Designing a minibinder against FlgN

The target is the flagellar protein FlgN from Geobacteraceae.

Target sequence: METKLLEETLVQQLQLFEELHALLEQETDELARMNLDAMEDVNRQKKDLAERVEAHNGSLRRMIAMIASEQGLASGVTLGSIAAAMGHKGDLVRLRHKLTVAAQRVQDTAAVNSTISERFARTASMTLGHLSRQINRSSVYGASGGYQQRSSVAVMINREA

Starting binder sequence: MSEFEKRLKEKIKELEEELKEGSSEETEYIAMQLKIALYIYENAEDLGWEELANKIKEYFGINF

This is the structural model for those sequences.
Amino acid sequence: METKLLEETLVQQLQLFEELHALLEQETDELARMNLDAMEDVNRQKKDLAERVEAHNGSLRRMIAMIASEQGLASGVTLGSIAAAMGHKGDLVRLRHKLTVAAQRVQDTAAVNSTISERFARTASMTLGHLSRQINRSSVYGASGGYQQRSSVAVMINREA
Amino acid sequence: MSEFEKRLKEKIKELEEELKEGSSEETEYIAMQLKIALYIYENAEDLGWEELANKIKEYFGINF
């Protein structure tokens, strides 16, 4: 049984994740340097790469569904189930492992960047509250500062790592 | 636009006007921190961290 087309498609997805990971690491560096122009450039590249990932994800999903049907499996099965059904033939097990590692790297770096972003938001909130207090001594630190972002980050972190 | 974002934009403009009249390293640093924060707020939905994580999970059948 030939797995060549699936393997080629998985290699392409691996390359997209490696590009995304490198871009997120660049984002970490530019956040630390507070280089706004570079951050804007990184964000444009992130948007472009996300569109490519989305398009490729659609293609890969259709291929997995077709193979699942040919193997007599239910729709929506995992790549792991496909690999097992195909007798762990070829590079599917190795590529699945590499993709898992690459996905974890993307998730880890995104979490780091989210944490750094939260620190900037928190610093901005404190700065605005401090300045208001300086101008009007009866003012209390603004209640709107940062609370919603922390809830979103906590929910994301509590999902499977 | 949130009230926080509005206040943030107004403060940045204020600091930038101060810098035109005679900059200090402290004012420049504060202005840049606020500009980064504003950028983050304006772009929070682009490649959102949660959306990206969900796409990765979905792609691998994250029920690994």
């Amino acid at each position: 049984m030939e797995t060549k087309l699936l393997e080629e498609t998985l290699v392409q997805q691996l390359q997209l994740f490696e590009e995304l990971h490198a871009l997120l690491e660049q984002e970490t560096d530019e956040l630390a340097r507070m280089n706004l122009d570079a951050m804007e450039d990184v964000n444009r590249q992130k948007k472009d790469l996300a569109e490519r990932v989305e398009a490729h994800n659609g293609s890969l999903r259709r291929m997995i569904a077709m193979i699942a049907s040919e193997q007599g499996l239910a729709s929506g099965v995992t790549l792991g189930s496909i690999a097992a059904a195909m007798g762990h033939k070829g590079d599917l097990v190795r590529l699945r492992h590499k993709l898992t590692v690459a996905a974890q790297r993307v998730q880890d770096t995104a979490a780091v960047n989210s944490t750094i972003s939260e620190r900037f938001a928190r610093t901005a909130s404190m700065t605005l509250g401090h300045l208001s207090r300086q101008i009007n001594r009866s003012s209390v630190y603004g209640a709107s500062g940062g609370y919603q972002q922390r809830s979103s980050v906590a929910v994301m972190i509590n999902r499977e790592a | 636009m949130s009230e926080f974002e509005k206040r943030l934009k107004e403060k940045i403009k204020e600091l930038e006007e101060e810098l035109k009249e005679g900059s200090s390293e402290e004012t420049e640093y504060i202005a840049m921190q606020l500009k980064i924060a504003l950028y983050i707020y304006e772009n929070a939905e682009d490649l959102g961290w949660e959306e990206l994580a969900n796409k990765i999970k979905e792609y691998f059948g994250i029920n690994f």

All structures and binding effects described here are computed, and only experiments could confirm them.

The first variant, K35G, is predicted to impair binding. The binder's Lys35, in its second helix, only grazes the target's Leu36, yet with glycine the complex can no longer be modelled reliably. So small a contact hardly explains this, and glycine may instead loosen the helix.

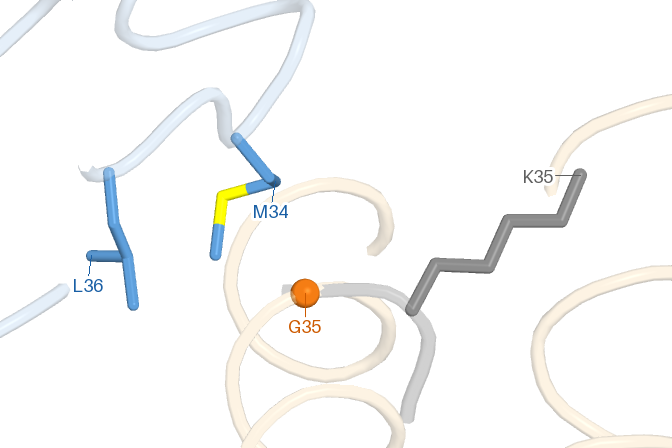
K35G near the target's Met34 and Leu36, with the old side chain gray, the new one orange and target residues blue. Throughout, dashed lines are the polar contacts of just the one model drawn; the text follows the consensus of the predictions, so the two can differ.

K11R, in the binder's first helix, is also expected to hurt. Lys11 lies against the target's Leu128 and Leu131, presumably using the hydrocarbon part of its side chain. Arginine keeps the charge but leaves the binder's placement uncertain, for reasons the contacts do not reveal.

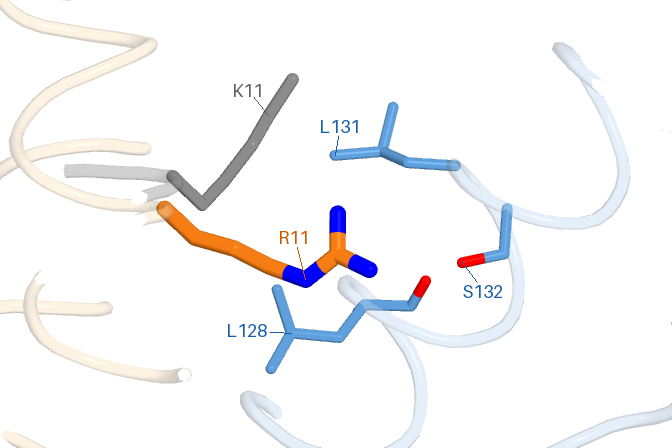
K11R, laid onto the earlier design's pose, with the target's Leu128, Leu131 and Ser132.

K13E/E14I/K55R is predicted to leave binding about the same. Binder positions 13 and 14 make no consistent contact with the target before or after. In the third helix, Lys55 forms a salt bridge with the target's Glu54, which Arg55 only brushes here. The starting design stays in place.

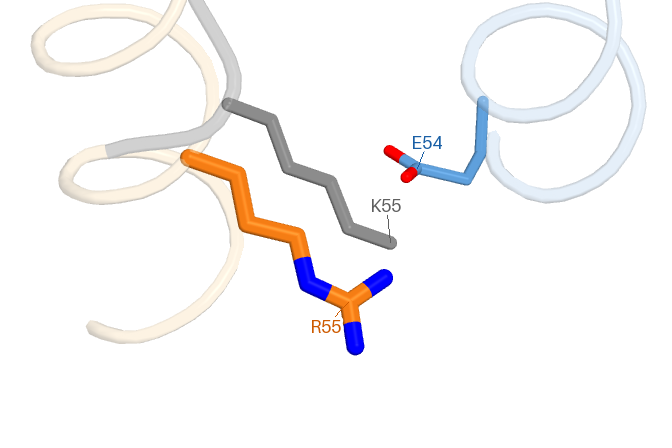
K55R beside the target's Glu54.

N43Q/F60K/N63I is predicted to improve binding and becomes the best design so far. The binder's Gln43 gives up the hydrogen bond that asparagine made to the target's Asn43. Phe60 lay against the target's Phe17, Leu99 and Ala103, whereas Lys60 keeps Ala103 and hydrogen bonds to Gln104 and Gln107. Position 63, previously unengaged, now meets the target's Leu60 and Ile64 and forms a backbone hydrogen bond with Leu79, while the binder's Phe64 backbone bonds to the target's Thr78. The benefit plausibly comes from this better anchored C-terminal end, though the mutations are not separated here.

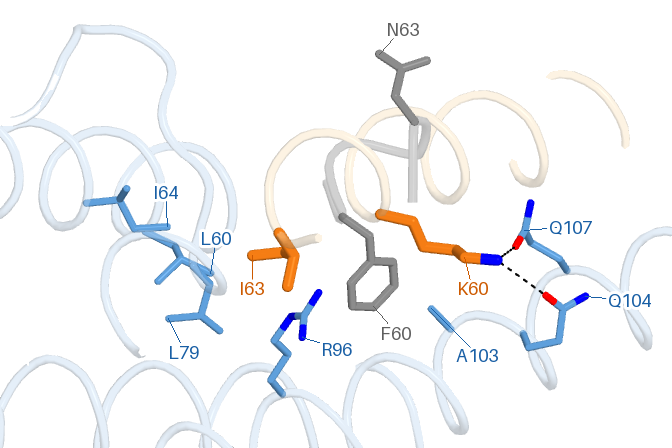
N63I and F60K, with the old binder laid onto the new pose, among the target's Leu60, Ile64, Leu79, Arg96, Ala103, Gln104 and Gln107.

K11I/L47E/K57H is predicted to diminish binding and is dropped. The binder's Ile11 keeps the target's Leu128 but loses Leu131, and His57 skims the target's Gln107 just as lysine did. In the loop before the third helix, Leu47 rests against the target's Lys47. Glutamate might seem a natural partner for that lysine, but it forms no salt bridge and only approaches the target's Ala50. Lost nonpolar contact may outweigh the gains elsewhere.

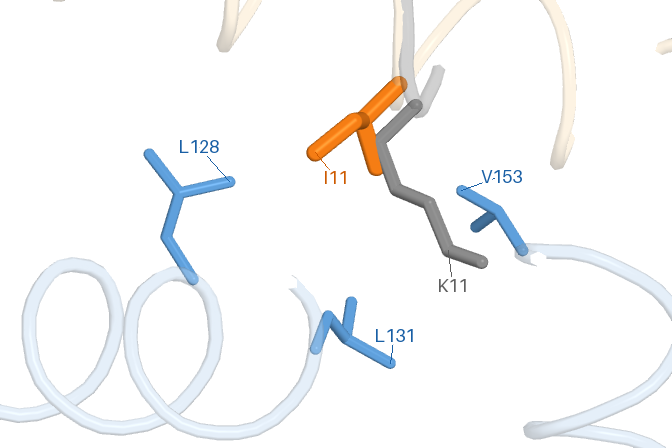
K11I with the target's Leu128, Leu131 and Val153.

Y29M/L47I/L52E is expected to hurt, and yields no dependable model of the complex. The mutations replace the binder's Tyr29 against the target's Met34, its Leu47 against the target's Lys47, and its Leu52 against the target's Leu20 and Leu24. Putting a charge beside two leucines is the likeliest problem, although any of the three could contribute.

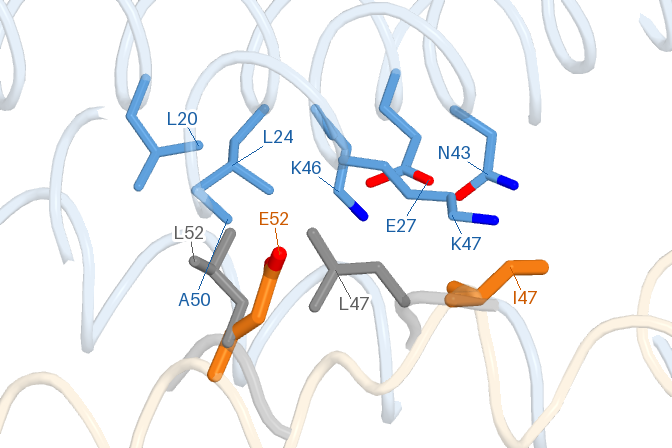
L52E and L47I near the target's Leu20, Leu24, Glu27, Asn43, Lys46, Lys47 and Ala50.

L8Q/E14I/I62A is likewise predicted to impair binding, with the binding mode left unresolved. The binder's Leu8, which touches the target's Leu128, turns polar, and its Ile62, which lies along the target's Arg61, is cut short. Since E14I already appeared in a neutral variant, suspicion falls on these two losses of hydrophobic surface.

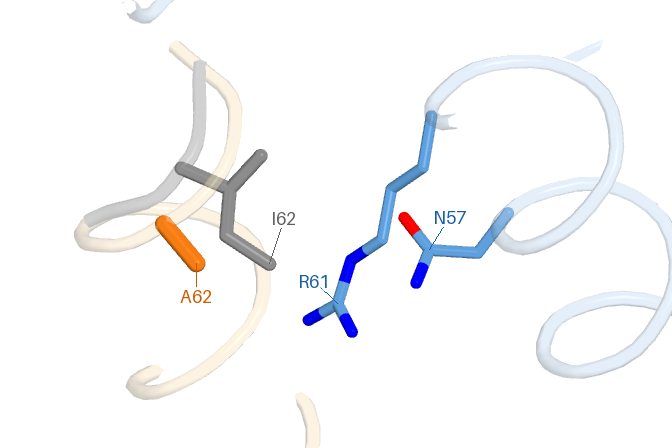
I62A beside the target's Asn57 and Arg61.

K35H/Y39L/I63Y is predicted to boost binding, and all three mutations are carried forward. The binder's His35 touches the target's Leu36 as lysine does in the preceding best design. Leu39 retains tyrosine's contacts with the target's Leu36, Met39 and Glu40, minus a hydrogen bond to the Met39 backbone. Tyr63 leaves the target's Leu60, Ile64 and Leu79 for Phe17 and Leu99, hydrogen bonds to Asn57, and bonds through its backbone to Arg96. Its ring thus covers hydrophobic residues that the binder's Phe60 once occupied, which may explain the gain.

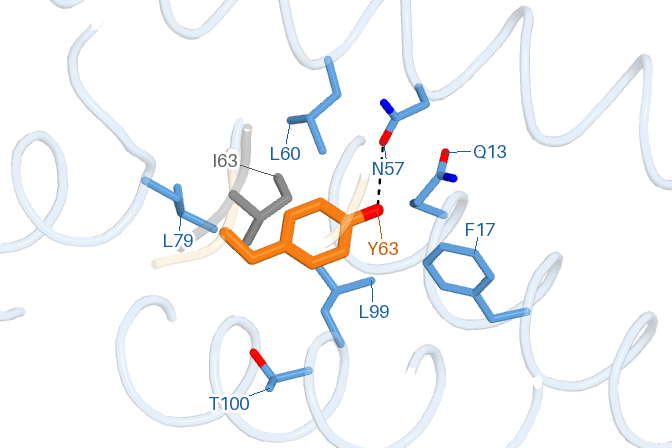
I63Y among the target's Gln13, Phe17, Asn57, Leu60, Leu79, Leu99 and Thr100.

Y41E, a single mutation in the second helix, is expected to help and joins the best design so far. Tyrosine and glutamate both make only marginal contact with the target's Ala121, so the contacts do not account for the result. Glutamate may simply suit a largely exposed helical position better.

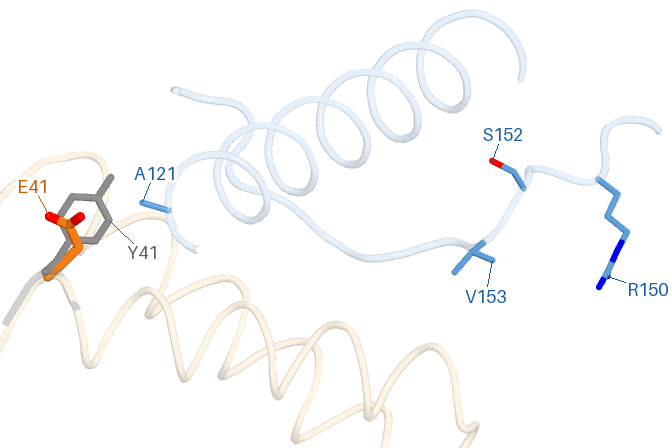
Y41E with the target's Ala121, Arg150, Ser152 and Val153.

I40N/Y63I/F64L is predicted to diminish binding sharply and is set aside. The binder's Asn40 trades isoleucine's contact with the target's Phe120 for a hydrogen bond to Ser117. Ile63 touches the target's Leu79, Leu99 and Thr100 but loses Phe17 and Asn57, while Leu64 preserves the backbone bonds to the target's Thr78, Gly80 and Arg96. Removing the aromatic rings at the binder's end is a plausible cause, but this variant cannot apportion the loss.

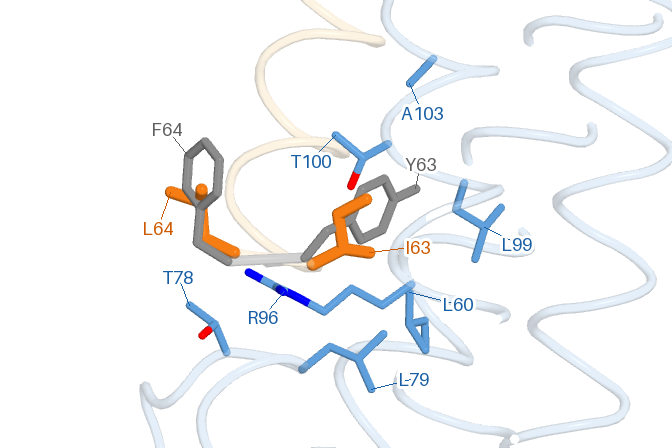
Y63I and F64L near the target's Leu60, Thr78, Leu79, Arg96, Leu99, Thr100 and Ala103.

I30Q/A37Y/Y59I is also expected to hurt badly. The binder's Gln30 gains closer contact with the target's Thr127, and Tyr37 presses against the target's Ala121 and Ala124, where alanine sat only lightly near Phe120 and Ala124. Tyr59 spanned the target's Phe17, Val53, Glu54 and Asn57, of which isoleucine keeps only Asn57. The binder shifts, and its first helix loses contacts with the target's Ala124, Ser125 and Leu128. Crowding at position 37 and a gap at 59 could both be responsible.

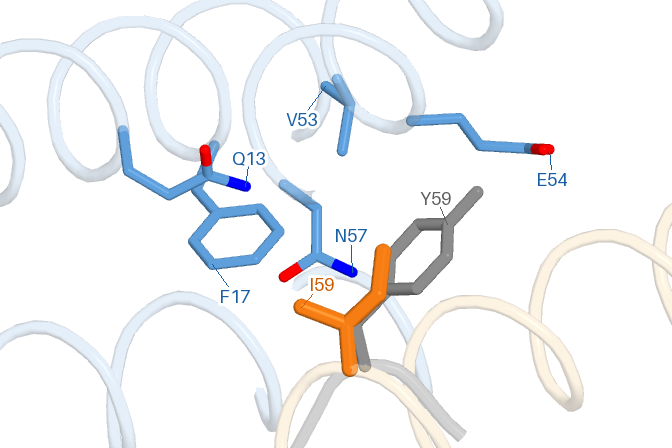
Y59I with the target's Gln13, Phe17, Val53, Glu54 and Asn57.

K60F restores the starting residue and is predicted to impair binding severely, leaving no trustworthy placement for the binder. This isolates the value of Lys60 in the current design: phenylalanine cannot make its side-chain hydrogen bonds to the target's Gln104 and Gln107. The ring may also compete with the binder's Tyr63 for the target's Phe17 and Leu99.

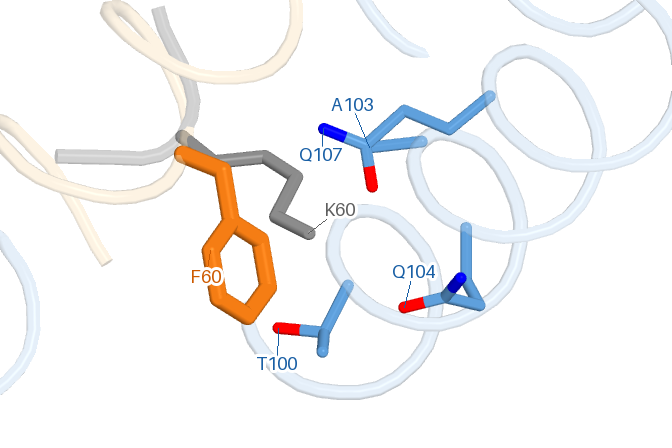
K60F beside the target's Thr100, Ala103, Gln104 and Gln107.

I40N/K55R/G61K is predicted to improve binding and becomes the best design so far. The binder's Asn40 again lets go of the target's Phe120 and hydrogen bonds to Ser117, a small polar partner suited to an amide. Arg55 maintains the salt bridge to the target's Glu54. Lys61 stays as marginal to the target's Thr78 as glycine was, but may steady the third helix. The result suggests that the earlier loss with I40N/Y63I/F64L arose mainly at positions 63 and 64.

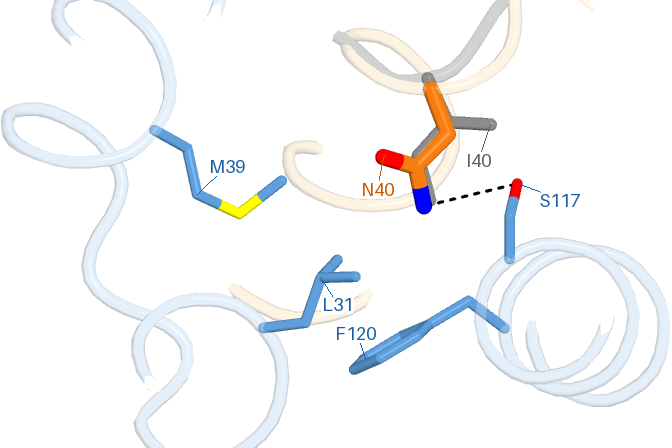
I40N near the target's Leu31, Met39, Ser117 and Phe120.

K11G/I30E/L52I is expected to help and is carried forward too. The binder's Gly11 nearly abandons the target's Leu128 and Leu131, though its Leu15 now reaches Leu131. Glu30 sits closer to the target's Thr127 than isoleucine did. Ile52 exchanges leucine's fit against the target's Leu20 and Leu24 for light contact with Leu20, Lys46 and Val106. The binder's Tyr59 gains a hydrogen bond to the target's Glu54, while its Tyr63 loses the one to Asn57. These mixed changes offer no clear explanation, but they show that lysine at position 11 is dispensable in this combination.

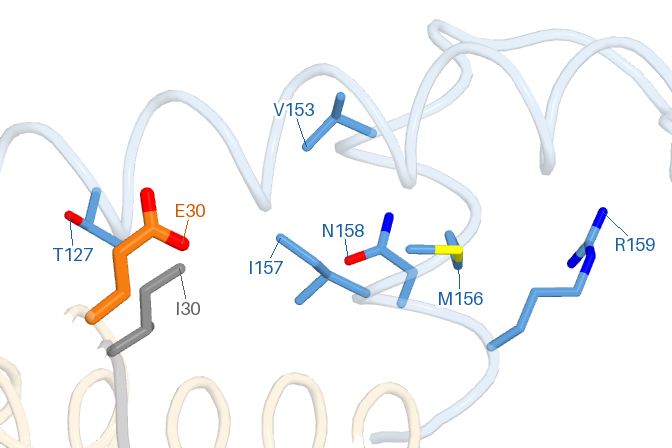
I30E with the target's Thr127, Val153, Met156, Ile157, Asn158 and Arg159.

F4L/A37T/I56L is predicted to make little difference and is not adopted. The binder's Leu4 loses phenylalanine's contact with the target's Ala121 and only skims Leu128. Thr37 meets the target's Ala121 and Ala124 and hydrogen bonds to the Phe120 backbone. Leu56 fits against the target's Phe17, Ala103, Val106 and Gln107, just as isoleucine does. The loss at position 4 and the gain at 37 may cancel.

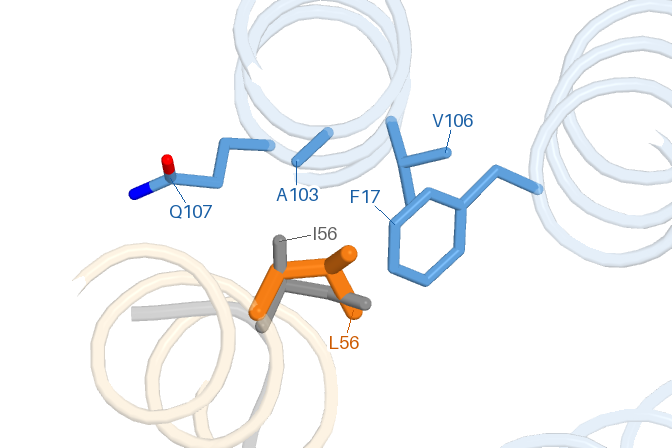
I56L among the target's Phe17, Ala103, Val106 and Gln107.

Q33L/N40I/Y59F is predicted to diminish binding greatly, and the complex becomes too uncertain to interpret. The binder's Gln33 lay against the target's Met34, and the other two mutations remove the groups that hydrogen bond to the target's Ser117 and Glu54. Earlier best designs tolerated Ile40, so its return may not be the whole cause. The missing Tyr59 hydroxyl and the added hydrophobicity at position 33 are both candidates.

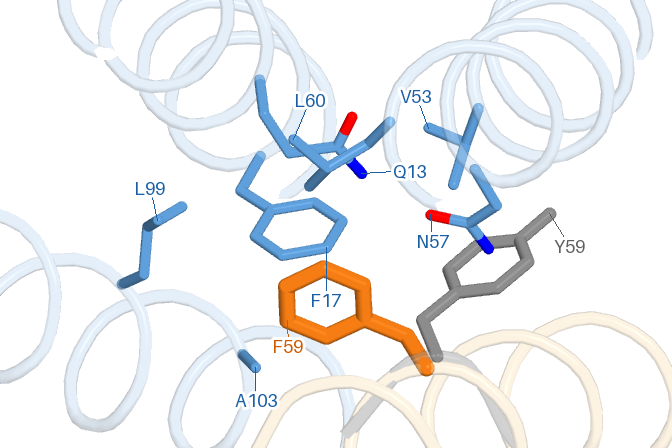
Y59F with the target's Gln13, Phe17, Val53, Asn57, Leu60, Leu99 and Ala103.

E18D/I36V/R55N is expected to hurt substantially. Binder position 18 stays clear of the target with either residue. Val36 keeps the target's Met34, Met39 and Phe120 but no longer reaches Leu36. Asn55 finds the target's Ala50, Val53 and Asn57 but forfeits the salt bridge to Glu54. That glutamate also loses its hydrogen bond from the binder's Tyr59 and now has the binder's like-charged Glu51 nearby. A less complete hydrophobic fit and an uncompensated negative charge probably share the cost.

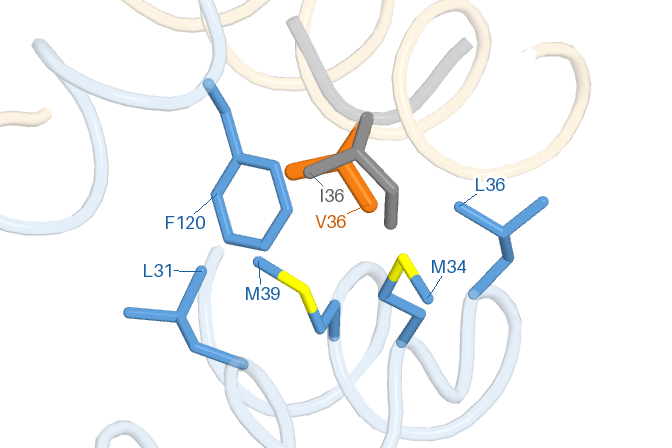
I36V among the target's Leu31, Met34, Leu36, Met39 and Phe120.

The overall best design is therefore the one reached with K11G/I30E/L52I. It carries K11G/I30E/K35H/Y39L/I40N/Y41E/N43Q/L52I/K55R/F60K/G61K/N63Y, has a confidently modelled interface, and is predicted to bind far better than the starting design.

Final binder sequence: MSEFEKRLKEGIKELEEELKEGSSEETEYEAMQLHIALLNEEQAEDLGWEEIANRIKEYKKIYF

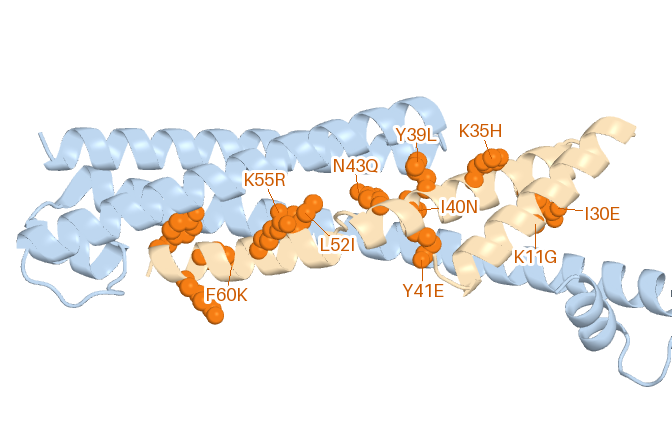
The whole final complex, with the target pale blue, the binder pale orange and side chains that differ from the start as orange spheres.

Against FlgN, the predictions favor a third helix that combines hydrophobic cover with well-placed polar groups. The binder's Tyr59, Tyr63 and an isoleucine or leucine at 56 gather around the target's Phe17, while its C-terminal backbone hydrogen bonds to the target's Thr78 to Gly80 loop region. The target's Gln104 and Gln107 favor lysine over phenylalanine at binder position 60, and its Glu54 appears to want lysine or arginine at 55. The binder's Trp49, against the target's Glu27 and Ala110 to Ser117, is never varied, so its importance is untested.

In the second helix, the models favor Ile36 against the target's Met34, Leu36, Met39 and Phe120, a small residue at 37, and glutamate over tyrosine at 41. Asn40 is a reasonable partner for the target's Ser117. Leu8 and Leu15 in the first helix cover the target's Leu128 and Leu131, and Leu47 and Ile62 lie along the target's Lys47 and Arg61.

The clearest changes to avoid in these predictions, each tested alone, are glycine at 35, arginine at 11 and phenylalanine at 60. Grouped mutations also argue, less firmly, against replacing either tyrosine at 59 or 63, adding bulk at 37, shortening 36 or 62, removing the positive charge at 55, and putting polar or charged side chains at 8, 47 or 52.